The target is the molecular chaperone GrpE from Gammaproteobacteria.

Target sequence: MQPQTKQEIKVPKMYLTILNHLYEIERKVGDLDEFKKITRNIEKIKNAFLLEDGNEISYEDPMGQKFDETRLDLEAHIVGTNTENLEVIDVVKPIIRVKNQLLGRSYVVQRGIVSVESK

Starting nanobody, numbered sequentially along the chain: QVQLQESGGGLVQAGGSLRLSCAASGGTSSLNMMAWFRQAPGKAREFAAGIKTFGGKTDYEDSVKGRFTISRDNAKNTMYLQMNSLKPEDTAVYYCAAEALVVDIRTGLPYDDLYWGKGTQVTVSS

Every structure and binding effect described here is a computed prediction, not a measurement.

In the binder's CDR3, D104 only grazes target K6. Is the D104->N mutant predicted to bind better than, worse than or the same as the starting nanobody?

Result: About the same. N104 brushes target Q7 instead, and the lost charge seems to matter little at such a peripheral position. The starting nanobody remains the parent sequence, the best design so far, on which each mutant is built and against which it is judged.

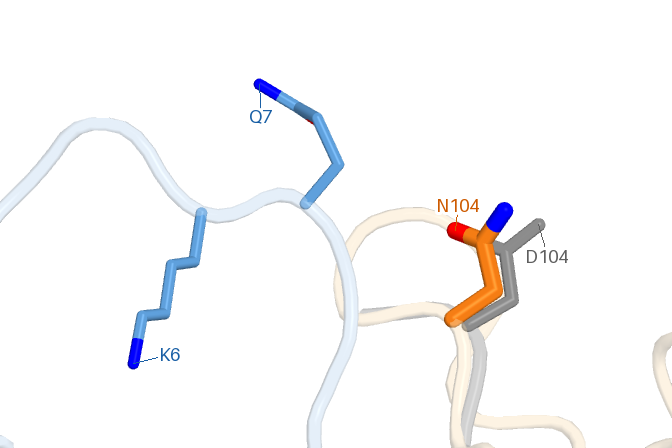
D104->N near target K6 and Q7, with the old side chain gray, the new one orange and target residues blue. Only one of the repeated predictions is pictured each time, with dashes for its possible hydrogen bonds; only those that persist from model to model count as bonds in the text.

Binder G108 lies lightly against target Y107 and V108, and binder Y115 grazes target K10. Is G108->P/Y115->F predicted to weaken binding?

Result: Yes, it is. The mutant has no reliable modelled pose. Proline may forbid a CDR3 backbone shape that glycine allows, but the loss of the tyrosine hydroxyl could also contribute.

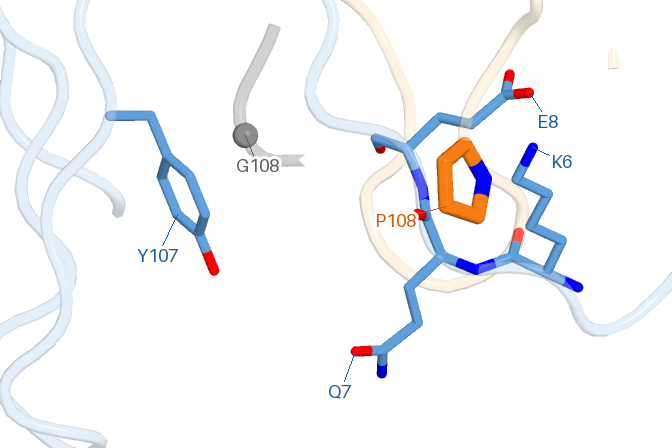
G108->P, overlaid on the parent's pose, with target K6, Q7, E8 and Y107.

In CDR1, binder N32 packs against target K13 and hydrogen-bonds to its backbone. Is N32->D likely to make the binder stickier?

Result: Yes, it is predicted to be stickier. D32 makes the same contacts. Aspartate has nearly the shape of asparagine, so it probably preserves the fit while adding a negative charge beside the lysine. This mutant becomes the parent sequence.

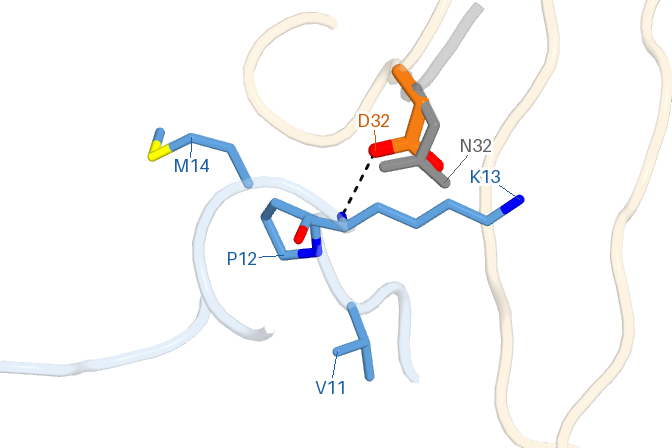
N32->D with target V11, P12, K13 and M14.

Binder D112 forms a salt bridge with target K13, while binder G108 barely reaches target Y107 and V108. Should we expect G108->F/D112->N to boost binding?

Result: No, expect a steep decline, with no dependable pose. Asparagine cannot form the salt bridge, and a phenyl ring may not fit where glycine sat. Either change could be responsible.

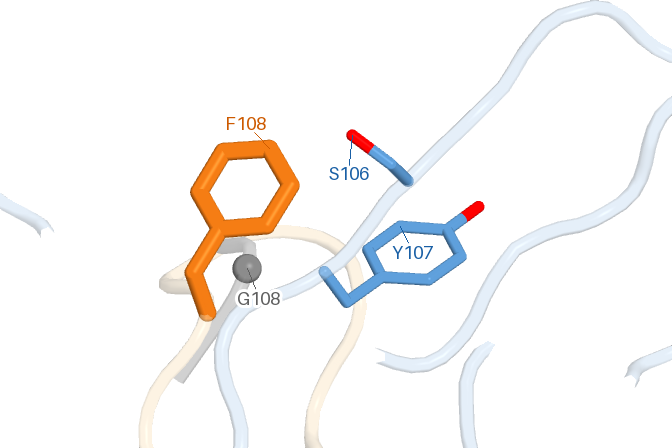
G108->F with target S106 and Y107.

Binder D32 rests against target K13 and bonds to its backbone. Is D32->E predicted to bind better, worse or the same?

Result: Much worse, and the binder cannot be placed with confidence. The charge is unchanged, so length is the likely problem: an extra methylene may push the carboxylate past the backbone group that both aspartate and asparagine reach.

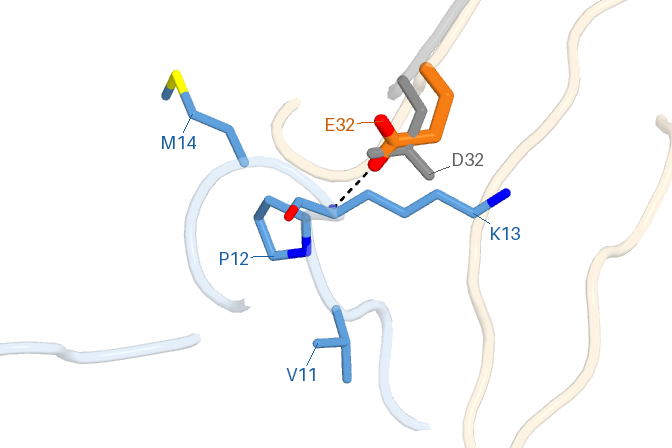
D32->E with target V11, P12, K13 and M14.

In CDR3, binder P110 packs against target V109, a strand residue. Is P110->V predicted to weaken binding?

Result: No, it is predicted to strengthen it greatly. V110 still touches V109, but its neighbors adjust. Binder I105 gains packing against target E8 and a backbone hydrogen bond to target Y107, and binder Y115 replaces Y111 as a hydrogen-bond partner of E8. Removing the proline ring may let the loop settle against the target's strands while keeping a hydrophobic contact. This mutant is the new parent sequence.

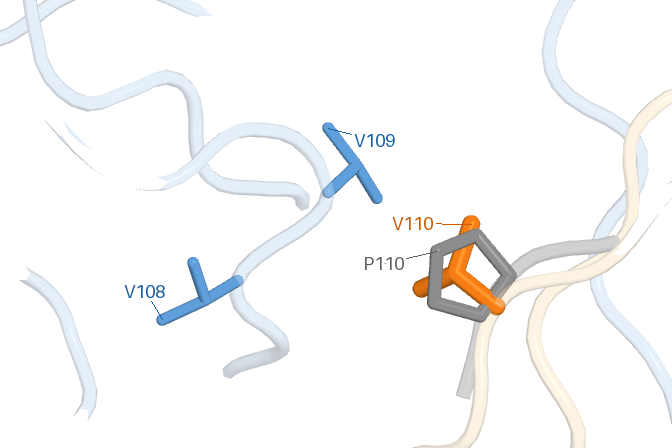
P110->V with target V108 and V109.

Binder D112 pairs its negative charge with target K13. Is D112->Q likely to make the binder stickier?

Result: No, it is predicted to be far less sticky. Q112 still lies against K13, but the salt bridge is gone. With no other substitution present, this suggests that the short, acidic side chain supplies something that neutral contact cannot.

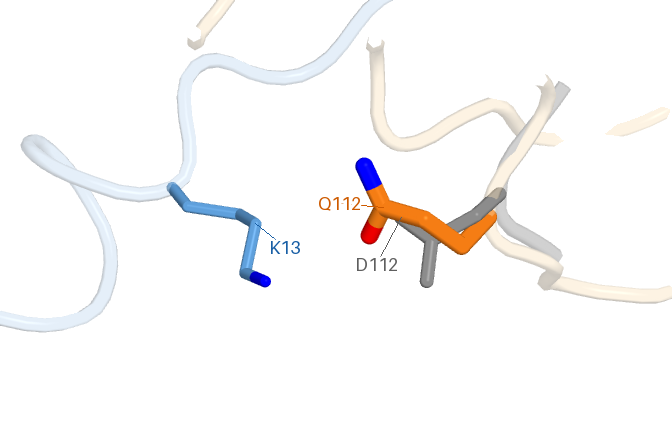
D112->Q with target K13.

Binder V103 makes a backbone-to-backbone hydrogen bond with target I9 and packs against target Y107. Binder Y115 hydrogen-bonds to target E8 and leans on K10. Should we expect V103->I/Y115->D to boost binding?

Result: No, expect essentially no change. I103 keeps the backbone bond and reaches a wider hydrophobic patch of target I9, V11, V98, Y107 and V109, while D115 makes no lasting contact. A gain and a loss may be cancelling. The parent sequence stays as it is.

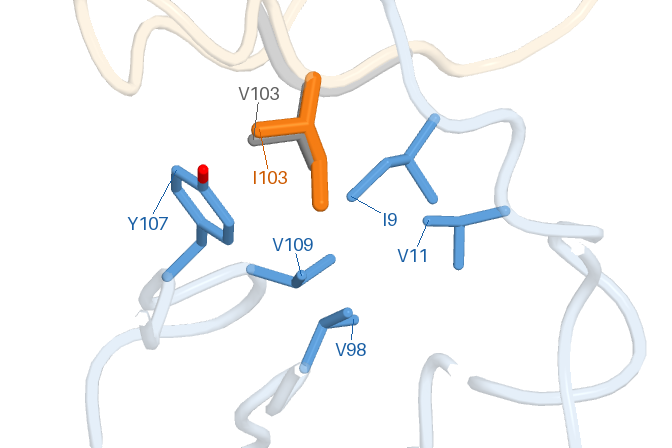
V103->I with target I9, V11, V98, Y107 and V109.

Binder V103 sits against target Y107, its backbone bonded to target I9. Is V103->W predicted to bind better, worse or the same?

Result: Far worse, with no trustworthy pose. A site that accommodates valine or isoleucine is probably too tight for an indole ring, which could pry apart the paired backbones.

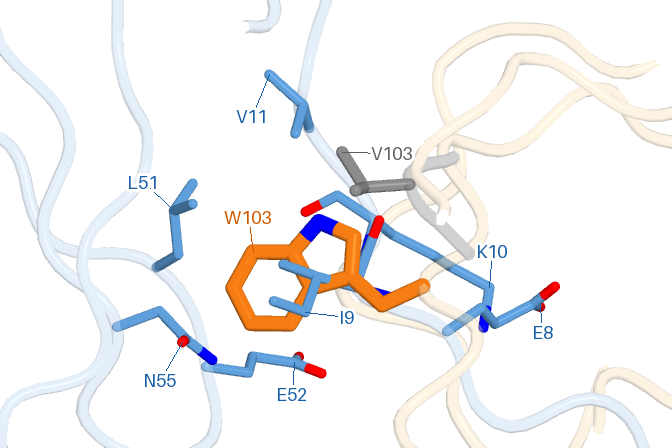
V103->W, overlaid on the parent's pose, with target E8 through V11, L51, E52 and N55.

In CDR1, binder G27 skims target K10 and E52, and binder S30 packs against K10. Is G27->N/S30->I predicted to weaken binding?

Result: Yes, severely. N27 gains a hydrogen bond to E52 and I30 still touches K10, while target E8 switches partners from binder Y115 back to Y111. These contacts do not readily explain so large a drop. CDR1 may need the flexibility of glycine, the smallness of serine, or both.

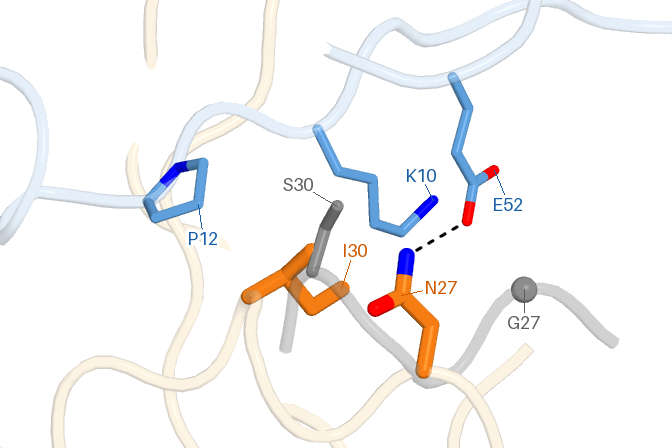
G27->N/S30->I with target K10, P12 and E52.

Binder D32 holds the backbone of target K13 and packs against that residue, and binder G27 is in slight contact with target K10 and E52. Is G27->S/D32->K likely to make the binder stickier?

Result: No, it is predicted to be much less sticky, and no convincing pose emerges. A long, positive side chain beside K13 would plausibly be repelled, though the glycine substitution may share the blame.

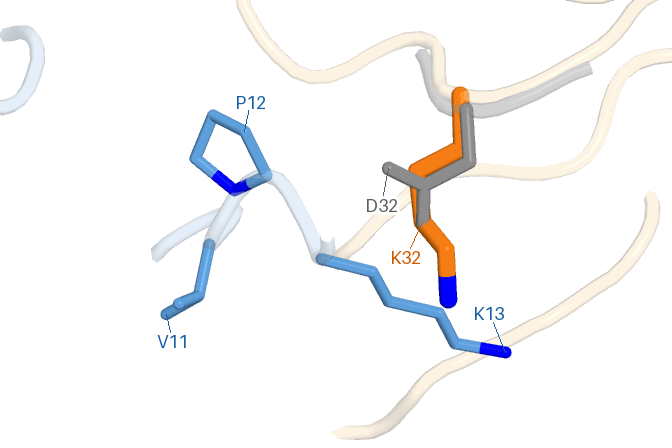
D32->K, overlaid on the parent's pose, with target V11, P12 and K13.

In CDR2, binder F54 packs against target M14, while binder G27 hardly touches target K10 and E52. Should we expect G27->F/F54->V to boost binding?

Result: No, expect a large decline. F27 meets target P12, but V54 has no stable contact and the binder shifts. Binder S30 leaves K10 and binder D32 lets go of K13. New packing elsewhere, such as binder L101 against target L16, apparently does not compensate. Valine may be too short to reach M14, or the new ring may displace CDR1.

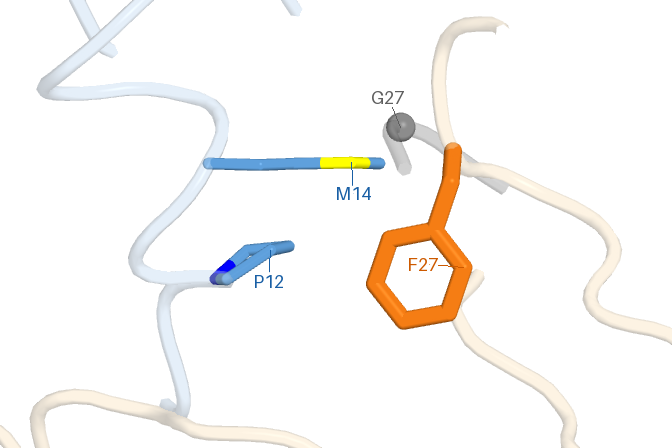
G27->F with target P12 and M14, the parent overlaid on the mutant's pose.

Binder S30 is a small polar residue lying against target K10. Is S30->V predicted to bind better, worse or the same?

Result: Worse. V30 touches both K10 and P12 of the target, but binder Y115 loses its hydrogen bond to target E8. A branched, nonpolar side chain may subtly disturb how the binder sits, outweighing the added packing.

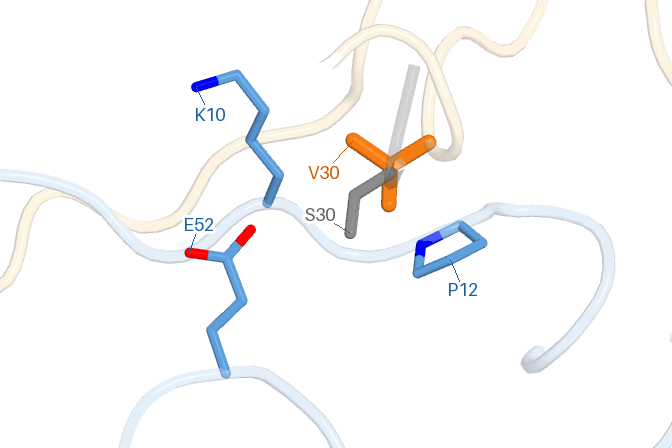
S30->V with target K10, P12 and E52.

In the current parent sequence, binder Y111 hydrogen-bonds to target K6. Is Y111->W predicted to weaken binding?

Result: Yes, it is. W111 packs against target E8 instead, and the bond from binder Y115 to E8 disappears. Tryptophan lacks the tyrosine hydroxyl, and its larger ring may crowd this polar corner.

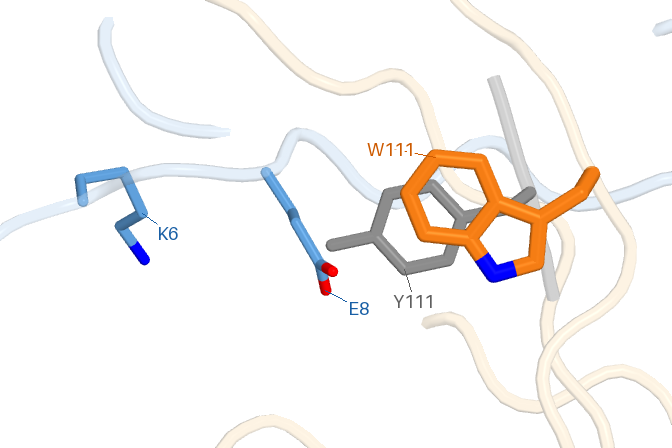
Y111->W with target K6 and E8.

Binder S30 contacts the positively charged target K10. Is S30->R likely to make the binder stickier?

Result: No, the prediction is far less sticky. The pose moves, R30 only brushes target P12, and binder I105 loses its packing against target E8. Charge repulsion may contribute, but the valine and isoleucine mutants also fare poorly, which points to limited room at this position.

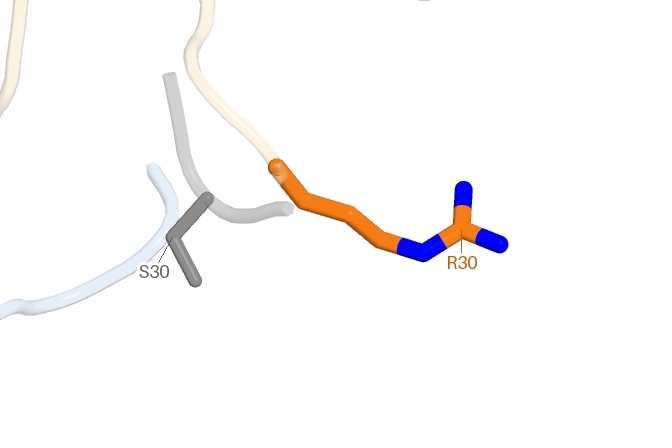
S30->R, with the parent overlaid on the mutant's pose.

Binder V102 packs against target E8, and binder D112 is salt-bridged to target K13. Should we expect V102->N/D112->Y to boost binding?

Result: No, expect a sharp decline, with no credible pose. Losing the acid at 112 could be enough, given the glutamine mutant. Asparagine also suits an extended backbone less well than valine, but its effect cannot be separated here.

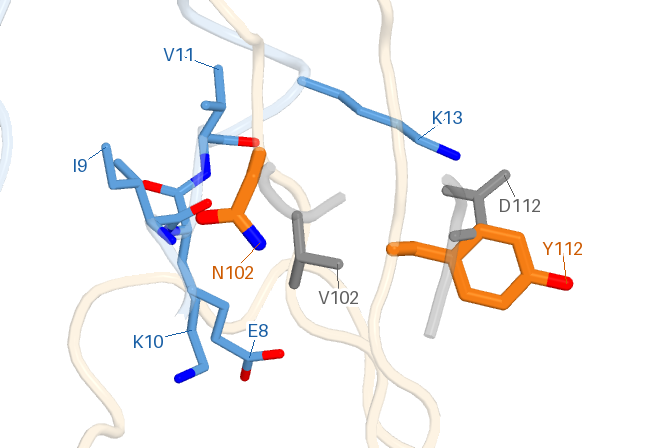
V102->N/D112->Y, overlaid on the parent's pose, with target E8 through V11 and K13.

Binder D113 sits close to the like-charged target E8, and binder V103 bonds to the backbone of target I9 and touches Y107. Is V103->I/D113->K predicted to bind better, worse or the same?

Result: Better. K113 turns a likely repulsion into a salt bridge with E8. I103 again keeps the backbone bond and spreads across target I9, V11, V98, Y107 and V109, although binder I105 no longer packs against Y107. Both substitutions look helpful, but neither is tested alone. This mutant becomes the parent sequence.

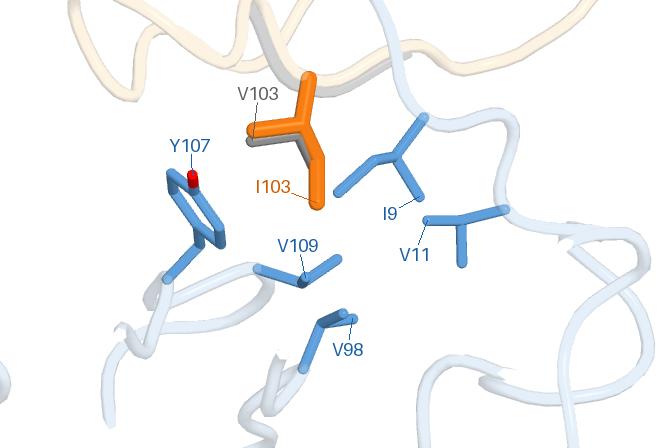
V103->I with target I9, V11, V98, Y107 and V109.

The best design overall carries N32->D/V103->I/P110->V/D113->K. It has a confidently modelled interface and is predicted to bind far better than the starting nanobody.

Final sequence: QVQLQESGGGLVQAGGSLRLSCAASGGTSSLDMMAWFRQAPGKAREFAAGIKTFGGKTDYEDSVKGRFTISRDNAKNTMYLQMNSLKPEDTAVYYCAAEALVIDIRTGLVYDKLYWGKGTQVTVSS

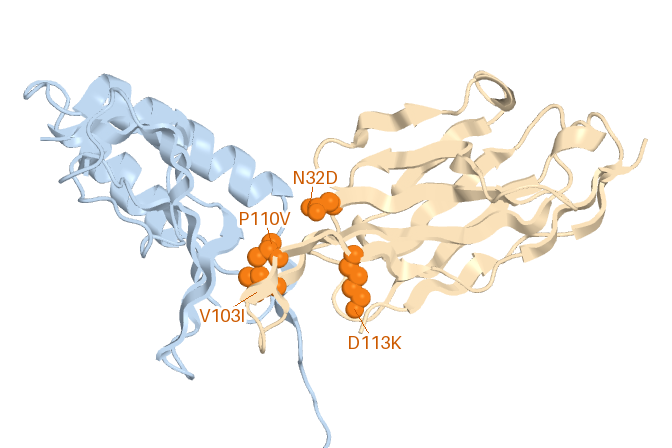
The final complex, with the target pale blue, the binder pale orange and the substituted side chains as orange spheres.

The predictions favor a binder whose CDR3 runs along the target's chain, with L101, I103 and I105 making backbone hydrogen bonds to target V11, I9 and Q7. Medium-sized aliphatic side chains suit this region: valine or isoleucine at 103 for the hydrophobic patch, and valine rather than proline at 110, against target V109.

Around that core, the predictions favor complementary charges. Target K13 is best served by aspartate at binder positions 32 and 112. Target E8 pairs with lysine at 113 and hydrogen-bonds to tyrosine at 115. The best design also keeps tyrosine at 111, phenylalanine at 54 against target M14, and serines at 29 and 30 bonded to target E52.

The changes to avoid, on these predictions, are tryptophan at 103 or 111, larger residues at 30, a longer side chain at 32 and loss of the acid at 112. The glycines at 27 and 108 are safest left alone, although they are only ever replaced alongside another substitution.